The target is a DUF2867 domain-containing protein from Paracoccaceae.

Target sequence: MSNSRSAPFPPSYPAPPSYPQTARLLAPAAECSFLHLARTTVPVSLDALGSWNAVMAQPLPLMGLAFRLRDVISARFGVRKIGGFSTAPRHSAQAGEYLDFFLVEEITPTRLLLSERDRHLDVLTCVTATPCPEGTEIAITSSVKPHNTFGRLYMVPVGPAHKLIVRVMLARLRKTLLQSPPAPFTSGPNP

Starting minibinder sequence: MPPMFYFFDVYFDFLGLGMTPEEFVELVEELLRENPEHLDGMEPDDEEPMTIDEFLEILREIIIQ

The two are predicted to dock like this:
């Protein structure tokens, strides 16, 4: 960081025109070392937090493999277990709270801004939920700004992997919700 | 998205032990051949399940470049 307060508030930069109108970036698009959009449509009404919870309720891709690798590494190379990891869906959240590893920078019905910042890189995950005729368009816009050489090297394999994993999770969510459709709105209190 | 970071956190810690990217892919291949179910839920784009060979090819492209 160049000064003590260069970015005390969450950055709120507009995304390119092809992105959802409400999407926000960590920095101007040209300055992000990594910028990615994935989206899908689901046949349910969800707000942004609900969309995040629905995505994260799925079995996380590669997590079983990562745990197995960790166990094999510990056994073969005599190293300690490297970090535990646990995710649980949240039913509510407010700005300034943590959701899993992420700081909630902003939350509205249509937008959830999640950040993770450390000495190597800053990450902003923007979840948008936009009503549409089929239900809800869920979009995940990811932007990253590295701070040092390690952060840049980290993103070399992580960037492409992120694109793949997010696409898989959104596609799988859509498939799951199409196969188990929600109860349709029926005549309830509507005329 | 936290899951992608944890897998690669394990990878980078492994490199810190002196392992090469190629050795990591070999370990991943060994584990997937023993327990293919670890790829459950990793579907390419559409409806076809991702095979071990397809995943390993993608992983090599990502980390061995």
């Amino acid at each position: 960081m160049s000064n003590s307060r260069s970015a005390p508030f969450p950055p709120s930069y507009p995304a390119p025109p092809s992105y959802p109108q409400t999407a926000r970036l960590l920095a101007p698009a040209a300055e992000c070392s990594f910028l990615h959009l994935a989206r899908t449509t689901v046949p349910v009404s969800l707000d942004a937090l609900g969309s995040w919870n629905a995505v994260m309720a799925q079995p996380l891709p590669l997590m079983g493999l990562a745990f197995r690798l960790r166990d094999v590494i510990s056994a073969r190379f005599g190293v300690r277990k490297i970090g535990g990891f646990s995710t649980a869906p949240r039913h509510s959240a407010q700005a300034g709270e943590y959701l899993d590893f992420f700081l909630v920078e902003e939350i509205t019905p249509t937008r959830l801004l999640l950040s993770e910042r450390d000495r190597h890189l800053d990450v902003l995950t923007c979840v948008t939920a936009t009503p549409c005729p089929e239900g809800t368009e869920i979009a995940i816009t990811s932007s990253v700004k590295p701070h040092n050489t390690f952060g840049r090297l980290y993103m070399v394999p992580v960037g492409p992997a992120h694109k793949l994993i997010v696409r898989v999770m959104l596609a799988r969510l859509r498939k799951t919700l199409l196969q188990s459709p929600p109860a349709p709105f029926t005549s309830g209190p509507n005329p | 998205m936290p899951p992608m970071f944890y897998f690669f956190d394990v990878y980078f810690d492994f490199l810190g032990l002196g392992m090469t990217p190629e050795e990591f892919v070999e370990l991943v291949e060994e584990l997937l051949r023993e327990n293919p179910e670890h790829l459950d839920g990793m579907e390419p784009d559409d409806e076809e399940p991702m095979t071990i060979d397809e995943f390993l090819e993608i992983l090599r492209e990502i980390i061995i470049q």

All structures and changes in binding described here are computer predictions, and none comes from a laboratory measurement.

## Design 1: position 24

The first mutation is Phe24 to Ile, in the binder's second helix, where the ring rests against the target's Leu69. The predicted effect is strongly negative, and the starting design remains the baseline. The model cannot place the variant reliably. A shorter, branched side chain may fail to reach Leu69 or to support the binder's own fold.

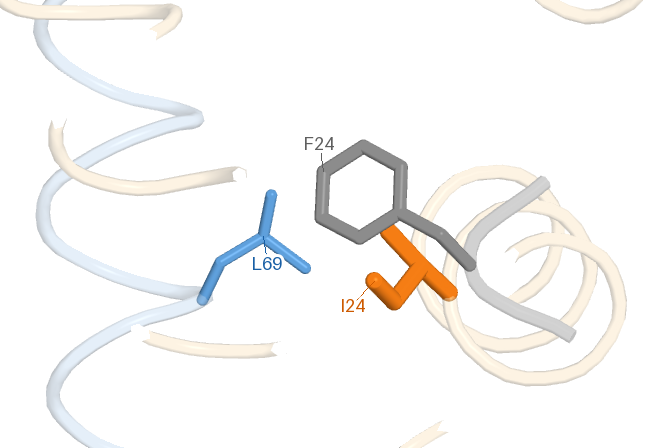
Phe24 to Ile beside the target's Leu69, with the old side chain in gray, the new one in orange and target residues in blue. Here and below, any dashes link polar atoms that lie close in one sampled model; the text goes by what most predictions agree on, which may be fewer bonds.

## Design 2: positions 7, 31 and 43

This design combines Phe7 to Leu, Leu31 to Tyr and Glu43 to Pro. On the target, Phe7 contacts Leu62, Leu65, Ala66 and Leu69, Leu31 meets Arg68, Leu69 and Val72, and Glu43 grazes Val168. The variant is far less likely to bind, by the model, and is dropped. With no dependable bound structure, the loss cannot be traced to any one mutation.

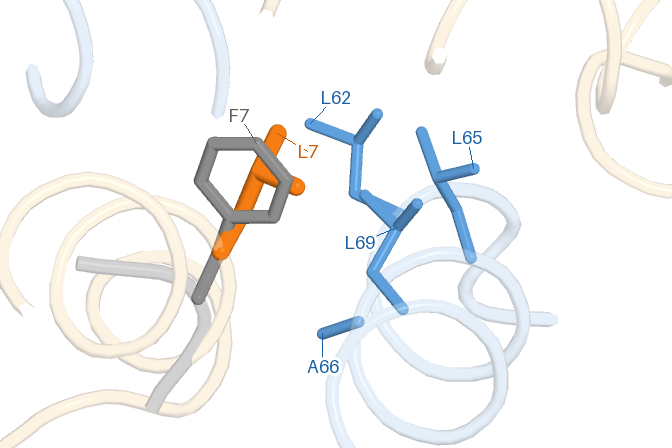
Phe7 to Leu, with the target's Leu62, Leu65, Ala66 and Leu69.

## Design 3: position 43

Glu43 to Tyr changes a binder loop residue that only brushes the target's Val168. The mutation is predicted to be helpful and enters the baseline. Tyr43 makes just glancing contact with the target's Val168 and Arg172, while the binder's Met1 loses touch with target residues Trp52 and Ile140. These contacts do not explain the gain.

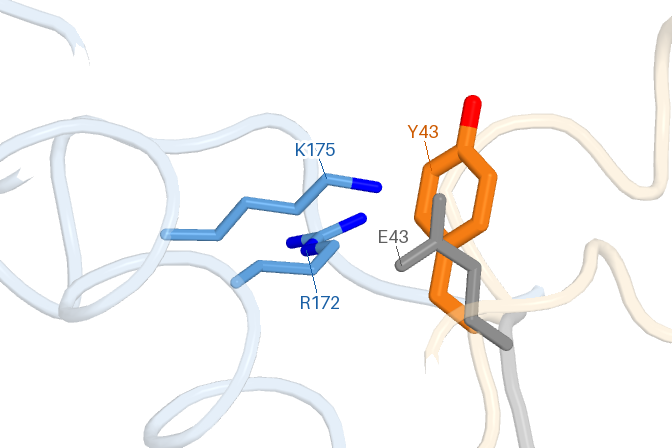
Glu43 to Tyr, near the target's Arg172 and Lys175.

## Design 4: position 31

Leu31 to Val shortens a side chain in the second helix that lies against the target's Arg68, Leu69 and Val72. The result is expected to be a stronger binder and becomes the baseline. Val31 keeps Arg68 and Leu69 but gives up Val72. A smaller hydrophobic group may let the binder and target helices sit together more comfortably.

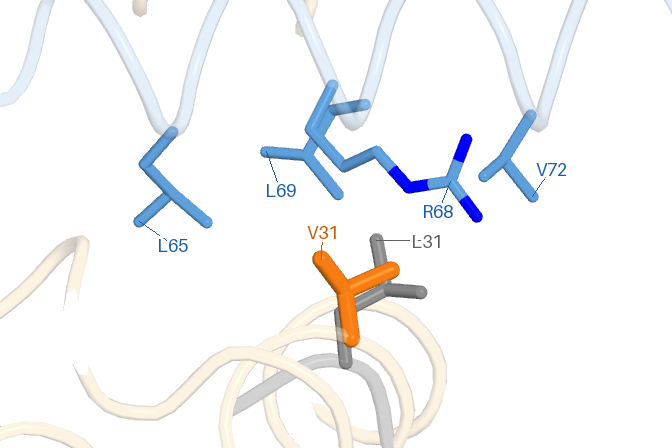
Leu31 to Val, with the target's Leu65, Arg68, Leu69 and Val72.

## Design 5: position 9

Asp9 to Tyr falls in the binder's first helix, where the aspartate is in light contact with the target's Tyr154. It is predicted to weaken binding and is not kept. Tyr9 leans on the target's Phe85 instead, and the binder's Met42 gains contact with the target's Pro61. A small polar residue may suit this spot better, since Asp9 hydrogen-bonds to Tyr154 in the starting model.

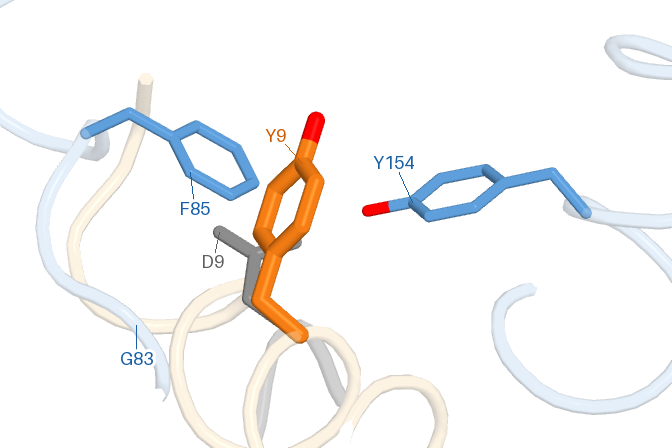
Asp9 to Tyr, among the target's Gly83, Phe85 and Tyr154.

## Design 6: position 38

His38 to Tyr enlarges a ring in the third helix that sits against the target's Gly64, Leu65 and Arg68. The predicted effect is negative, so His38 stays. Tyrosine touches the same residues, and the binder's Gly41 even gains a backbone hydrogen bond to the target's Arg172. The contacts give no clear reason for the decline.

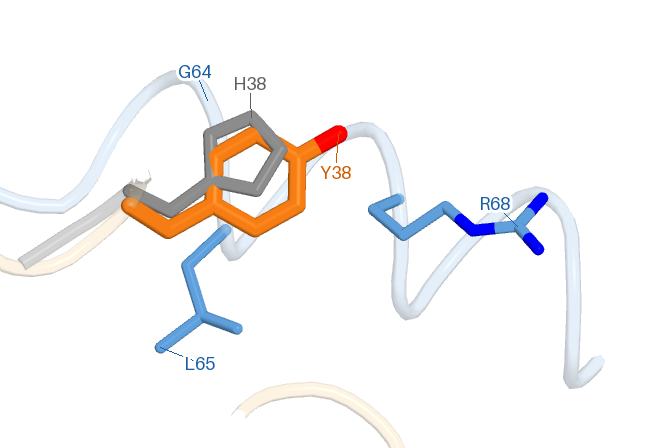
His38 to Tyr, against the target's Gly64, Leu65 and Arg68.

## Design 7: positions 2, 3 and 5

The binder's N-terminal loop receives Pro2 to His, Pro3 to Leu and Phe5 to Tyr. In the baseline, Pro2 skims the target's Glu116, Pro3 has no stable partner, and Phe5 rests on the target's Val158. Together the mutations are predicted to strengthen binding, and all are carried forward.

His2 nestles among the target's Glu116, Asp118, Leu121 and Val123, hydrogen-bonding to Asp118 and to the backbone of Glu116 and Leu121. Leu3 meets the target's Leu60, Met63, Phe101 and Phe102, and its backbone hydrogen-bonds to Glu116. Tyr5 contacts the target's Val123, Tyr154 and Val158 and hydrogen-bonds to His162. Replacing the prolines frees the backbone and adds hydrogen-bond donors, which may help the loop settle against the target's strands, though this design cannot apportion the credit.

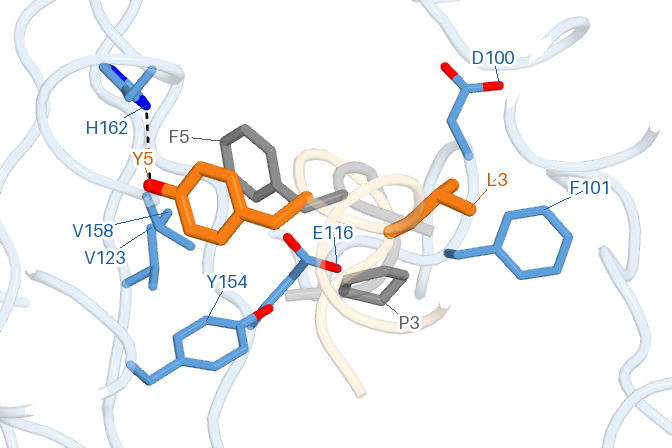
Phe5 to Tyr and Pro3 to Leu, with target residues including Phe101, Glu116, Val123, Tyr154, Val158 and His162.

## Design 8: positions 8, 19 and 42

Here Phe8 to Met joins Met19 to Leu and Met42 to His. Phe8 covers the target's Pro157, Val158 and Ala161, Met19 touches its Phe77, and Met42 lies among its Pro61, Leu62, Leu164 and Val168. The set is predicted to be very harmful and is discarded. No trustworthy complex emerges. Losing a ring at position 8 or adding polarity at 42 could each disturb a hydrophobic patch.

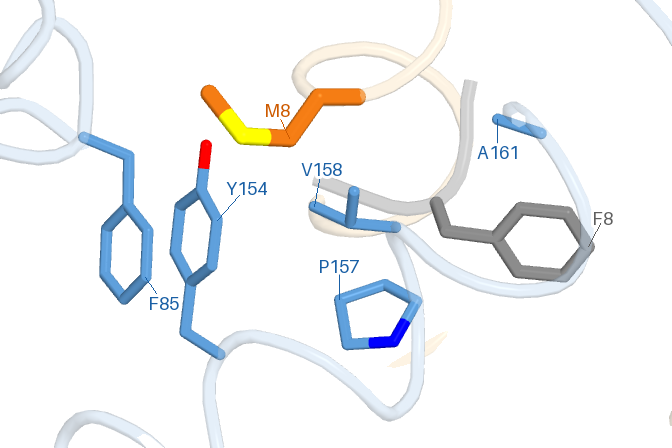
Phe8 to Met, with the target's Phe85, Tyr154, Pro157, Val158 and Ala161.

## Design 9: positions 12, 43 and 63

The mutations are Phe12 to Ile, Tyr43 to Phe and Ile63 to Tyr. Phe12 lies on the target's Tyr154 and Pro157, Tyr43 grazes its Val168, Ala171 and Lys175, and Ile63 just reaches its Pro157. This variant is expected to be a much weaker binder, and the baseline stands. Its placement is too uncertain to read. Phe12 has the firmest contacts to lose, but its role is not isolated.

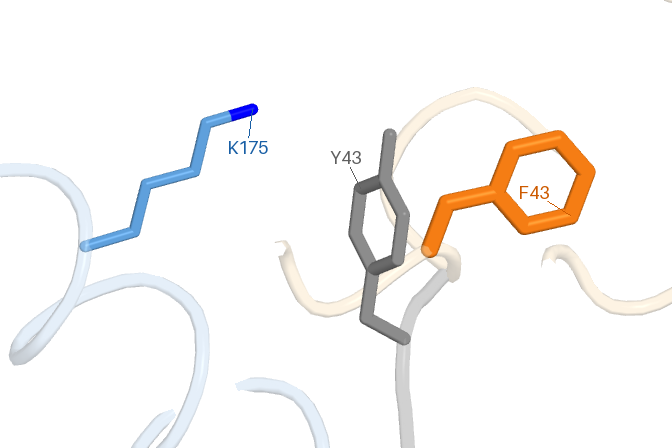
Tyr43 to Phe, near the target's Lys175.

## Design 10: positions 10, 28 and 62

Val10 to Asp comes with Val28 to Leu and Ile62 to Val. On the target, Val10 touches Leu69 and Arg70, Val28 also meets Leu69, and Ile62 contacts Pro157, Pro160 and Ala161. The predicted effect is sharply negative, and none is kept. The model finds no convincing arrangement. Burying a charge beside Leu69 could be costly even with Arg70 nearby, although the other mutations may contribute.

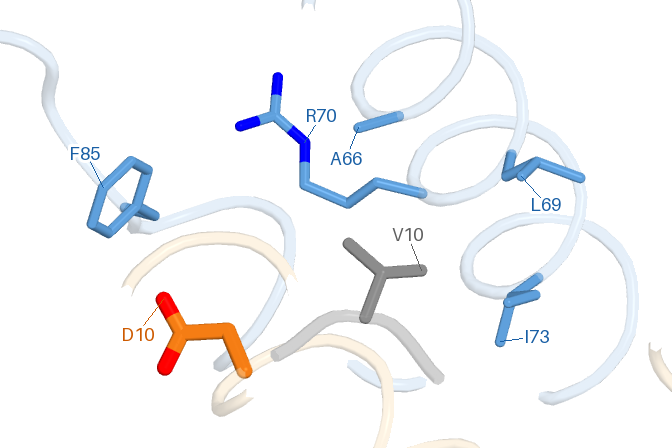
Val10 to Asp, overlaid on the baseline pose, with the target's Ala66, Leu69, Arg70, Ile73 and Phe85.

## Design 11: position 7

Phe7 to Trp enlarges the first-helix ring that sits among the target's Leu62, Leu65, Ala66 and Leu69. By the model, the variant is much less likely to bind, so Phe7 stays. Trp7 keeps those neighbors and adds a hydrogen bond to the Leu62 backbone. However, the binder's His2 loses its packing against the target's Leu121 and Val123, and the binder's Leu3 loses its backbone bond to the target's Glu116. The larger ring may shift the binder enough to loosen its N-terminal loop.

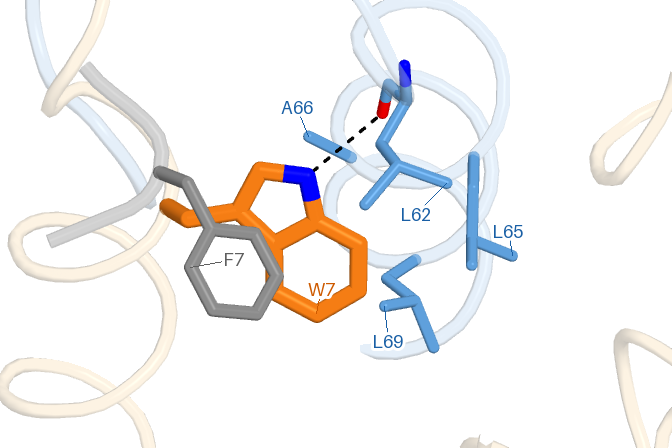
Trp in place of Phe7, with the target's Leu62, Leu65, Ala66 and Leu69.

## Design 12: position 3

Leu3 to His replaces a loop residue that contacts the target's Leu60, Met63, Phe101 and Phe102 and makes a backbone hydrogen bond to its Glu116. The predicted effect is positive, making this the new baseline. His3 keeps the backbone bond, lies against the target's Phe85 and Phe101, and adds a side-chain hydrogen bond to Glu116. A polar ring probably suits a site with both aromatic and acidic neighbors.

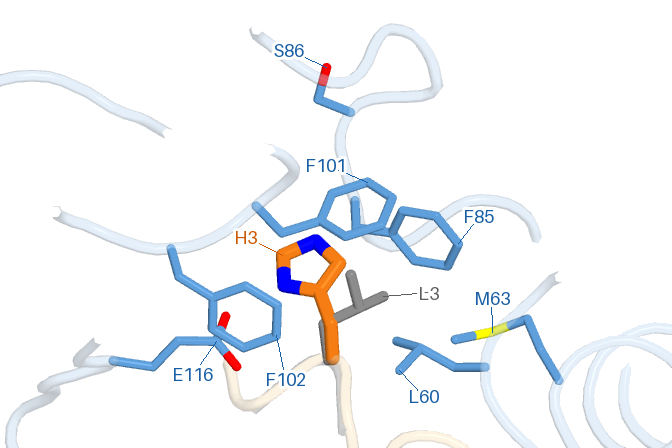
Leu3 to His, with target residues including Leu60, Met63, Phe85, Phe101, Phe102 and Glu116.

## Design 13: positions 14, 42 and 62

This design makes Phe14 to Leu, Met42 to Val and Ile62 to Lys. Phe14 rests on the target's Ile73 and Phe77, Met42 spans its Pro61, Leu62, Leu164 and Val168, and Ile62 meets its Pro157, Pro160 and Ala161. The combination is predicted to weaken binding greatly and is set aside. The model gives no reliable docking. Each mutation shrinks or charges a hydrophobic contact, so any could be responsible.

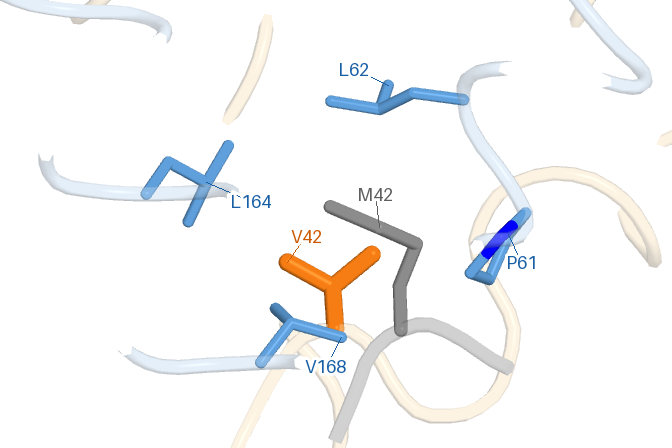
Met42 to Val, with the target's Pro61, Leu62, Leu164 and Val168.

## Design 14: position 46

Asp46 to Asn neutralizes a loop residue that touches the target's Ala171 and forms a salt bridge with its Arg174. The mutation is predicted to be harmless but brings no gain, so the baseline keeps Asp46. Asn46 only brushes those residues, and the binder's Met4 loses contact with the target's Phe102. The salt bridge seems to contribute little, perhaps because water competes for it.

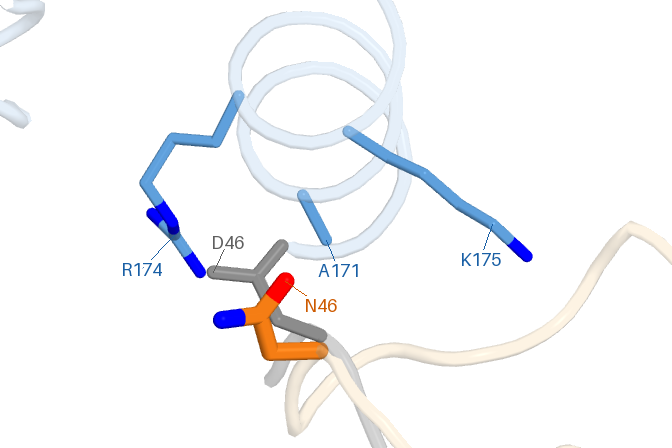
Asp46 to Asn, near the target's Ala171, Arg174 and Lys175.

## Design 15: position 2

His2 to Arg swaps out the ring that fits among the target's Glu116, Asp118, Leu121 and Val123 and hydrogen-bonds to both side chain and backbone there. The variant is expected to be a weaker binder and is not adopted. Arg2 forms a salt bridge with Asp118 but loses the other contacts. The binder's Met1 also trades the target's Phe85 and a backbone bond to Asp118 for contact with Val123. Histidine's compact fit apparently matters more than charge pairing.

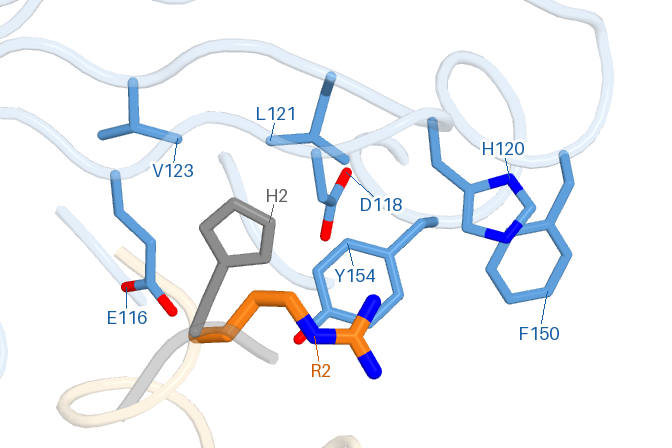
His2 to Arg, with target residues including Glu116, Asp118, Leu121 and Val123.

## Design 16: position 5

Tyr5 to Phe removes the hydroxyl from a ring that contacts the target's Val123, Tyr154 and Val158 and hydrogen-bonds to its His162. This is predicted to be harmful, and Tyr5 remains. Phe5 keeps all the neighbors and adds the target's Met155, but cannot form the hydrogen bond. That bond is therefore a likely part of the gain in design 7.

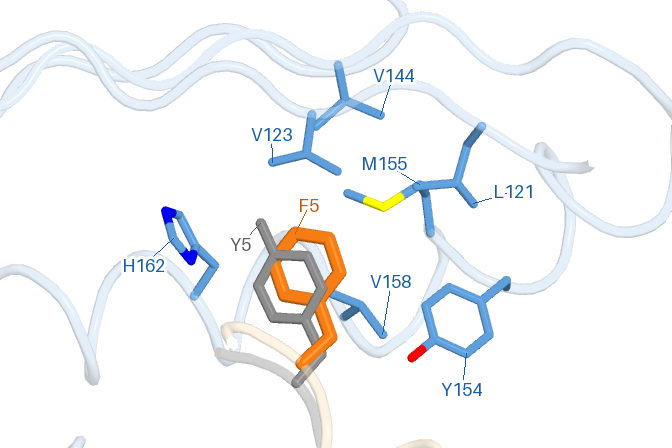
Tyr5 to Phe, with target residues including Val123, Tyr154, Met155, Val158 and His162.

## Design 17: position 43

Tyr43 to Glu restores the starting residue at a loop position that now rests on the target's Ala171. The predicted effect is neutral, and the baseline keeps Tyr43. Glu43 forms a salt bridge with the target's Lys175 instead. The two interactions may be of similar worth, and the advantage of tyrosine in design 3 does not reappear in this background.

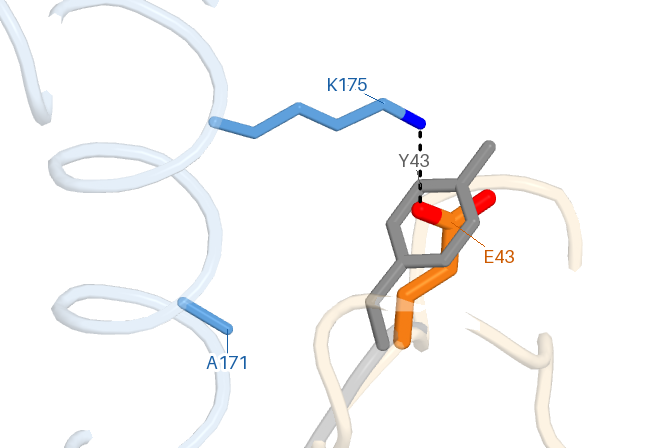
Tyr43 to Glu, with the target's Ala171 and Lys175.

## The final design

The best overall is design 12, which carries Pro2 to His, Pro3 to His, Phe5 to Tyr, Leu31 to Val and Glu43 to Tyr. It is expected to be a much stronger binder than the start, and its interface is modelled with confidence.

Final sequence: MHHMYYFFDVYFDFLGLGMTPEEFVELVEEVLRENPEHLDGMYPDDEEPMTIDEFLEILREIIIQ

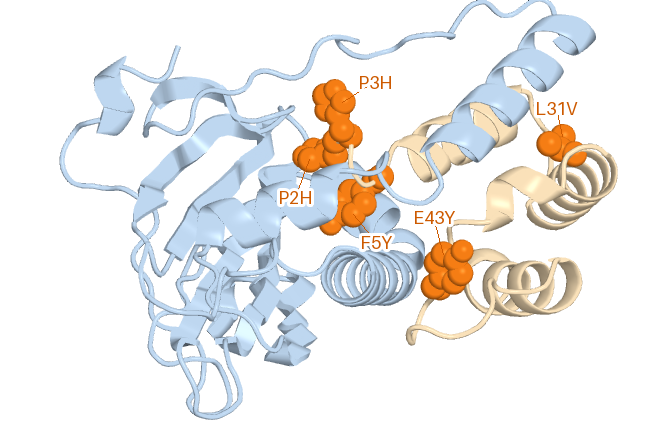
The final complex, with the target in pale blue, the binder in pale orange and side chains that differ from the start as orange spheres.

## What this target wants

The predictions favor a closely fitted hydrophobic face against the target's helices. The binder's Phe7 and Phe24, which both meet the target's Leu69, should stay phenylalanine: Trp at 7 and Ile at 24 each carry a large predicted penalty. Val is favored over Leu at binder position 31. The binder's Phe8, Val10, Phe12, Phe14, Met42 and Ile62 also cover largely hydrophobic surface and are sensible to keep, though they were changed only in combinations.

In the binder's N-terminal loop, the model favors rings that can hydrogen-bond: His2 by the target's Glu116 and Asp118, His3 between its Glu116 and nearby phenylalanines, and Tyr5 reaching its His162.

The predictions argue against Tyr at binder positions 9 and 38 and against Arg at 2, while positions 43 and 46 look tolerant. An added salt bridge or hydrogen bond is not favored when it costs the close fit of the N-terminal loop.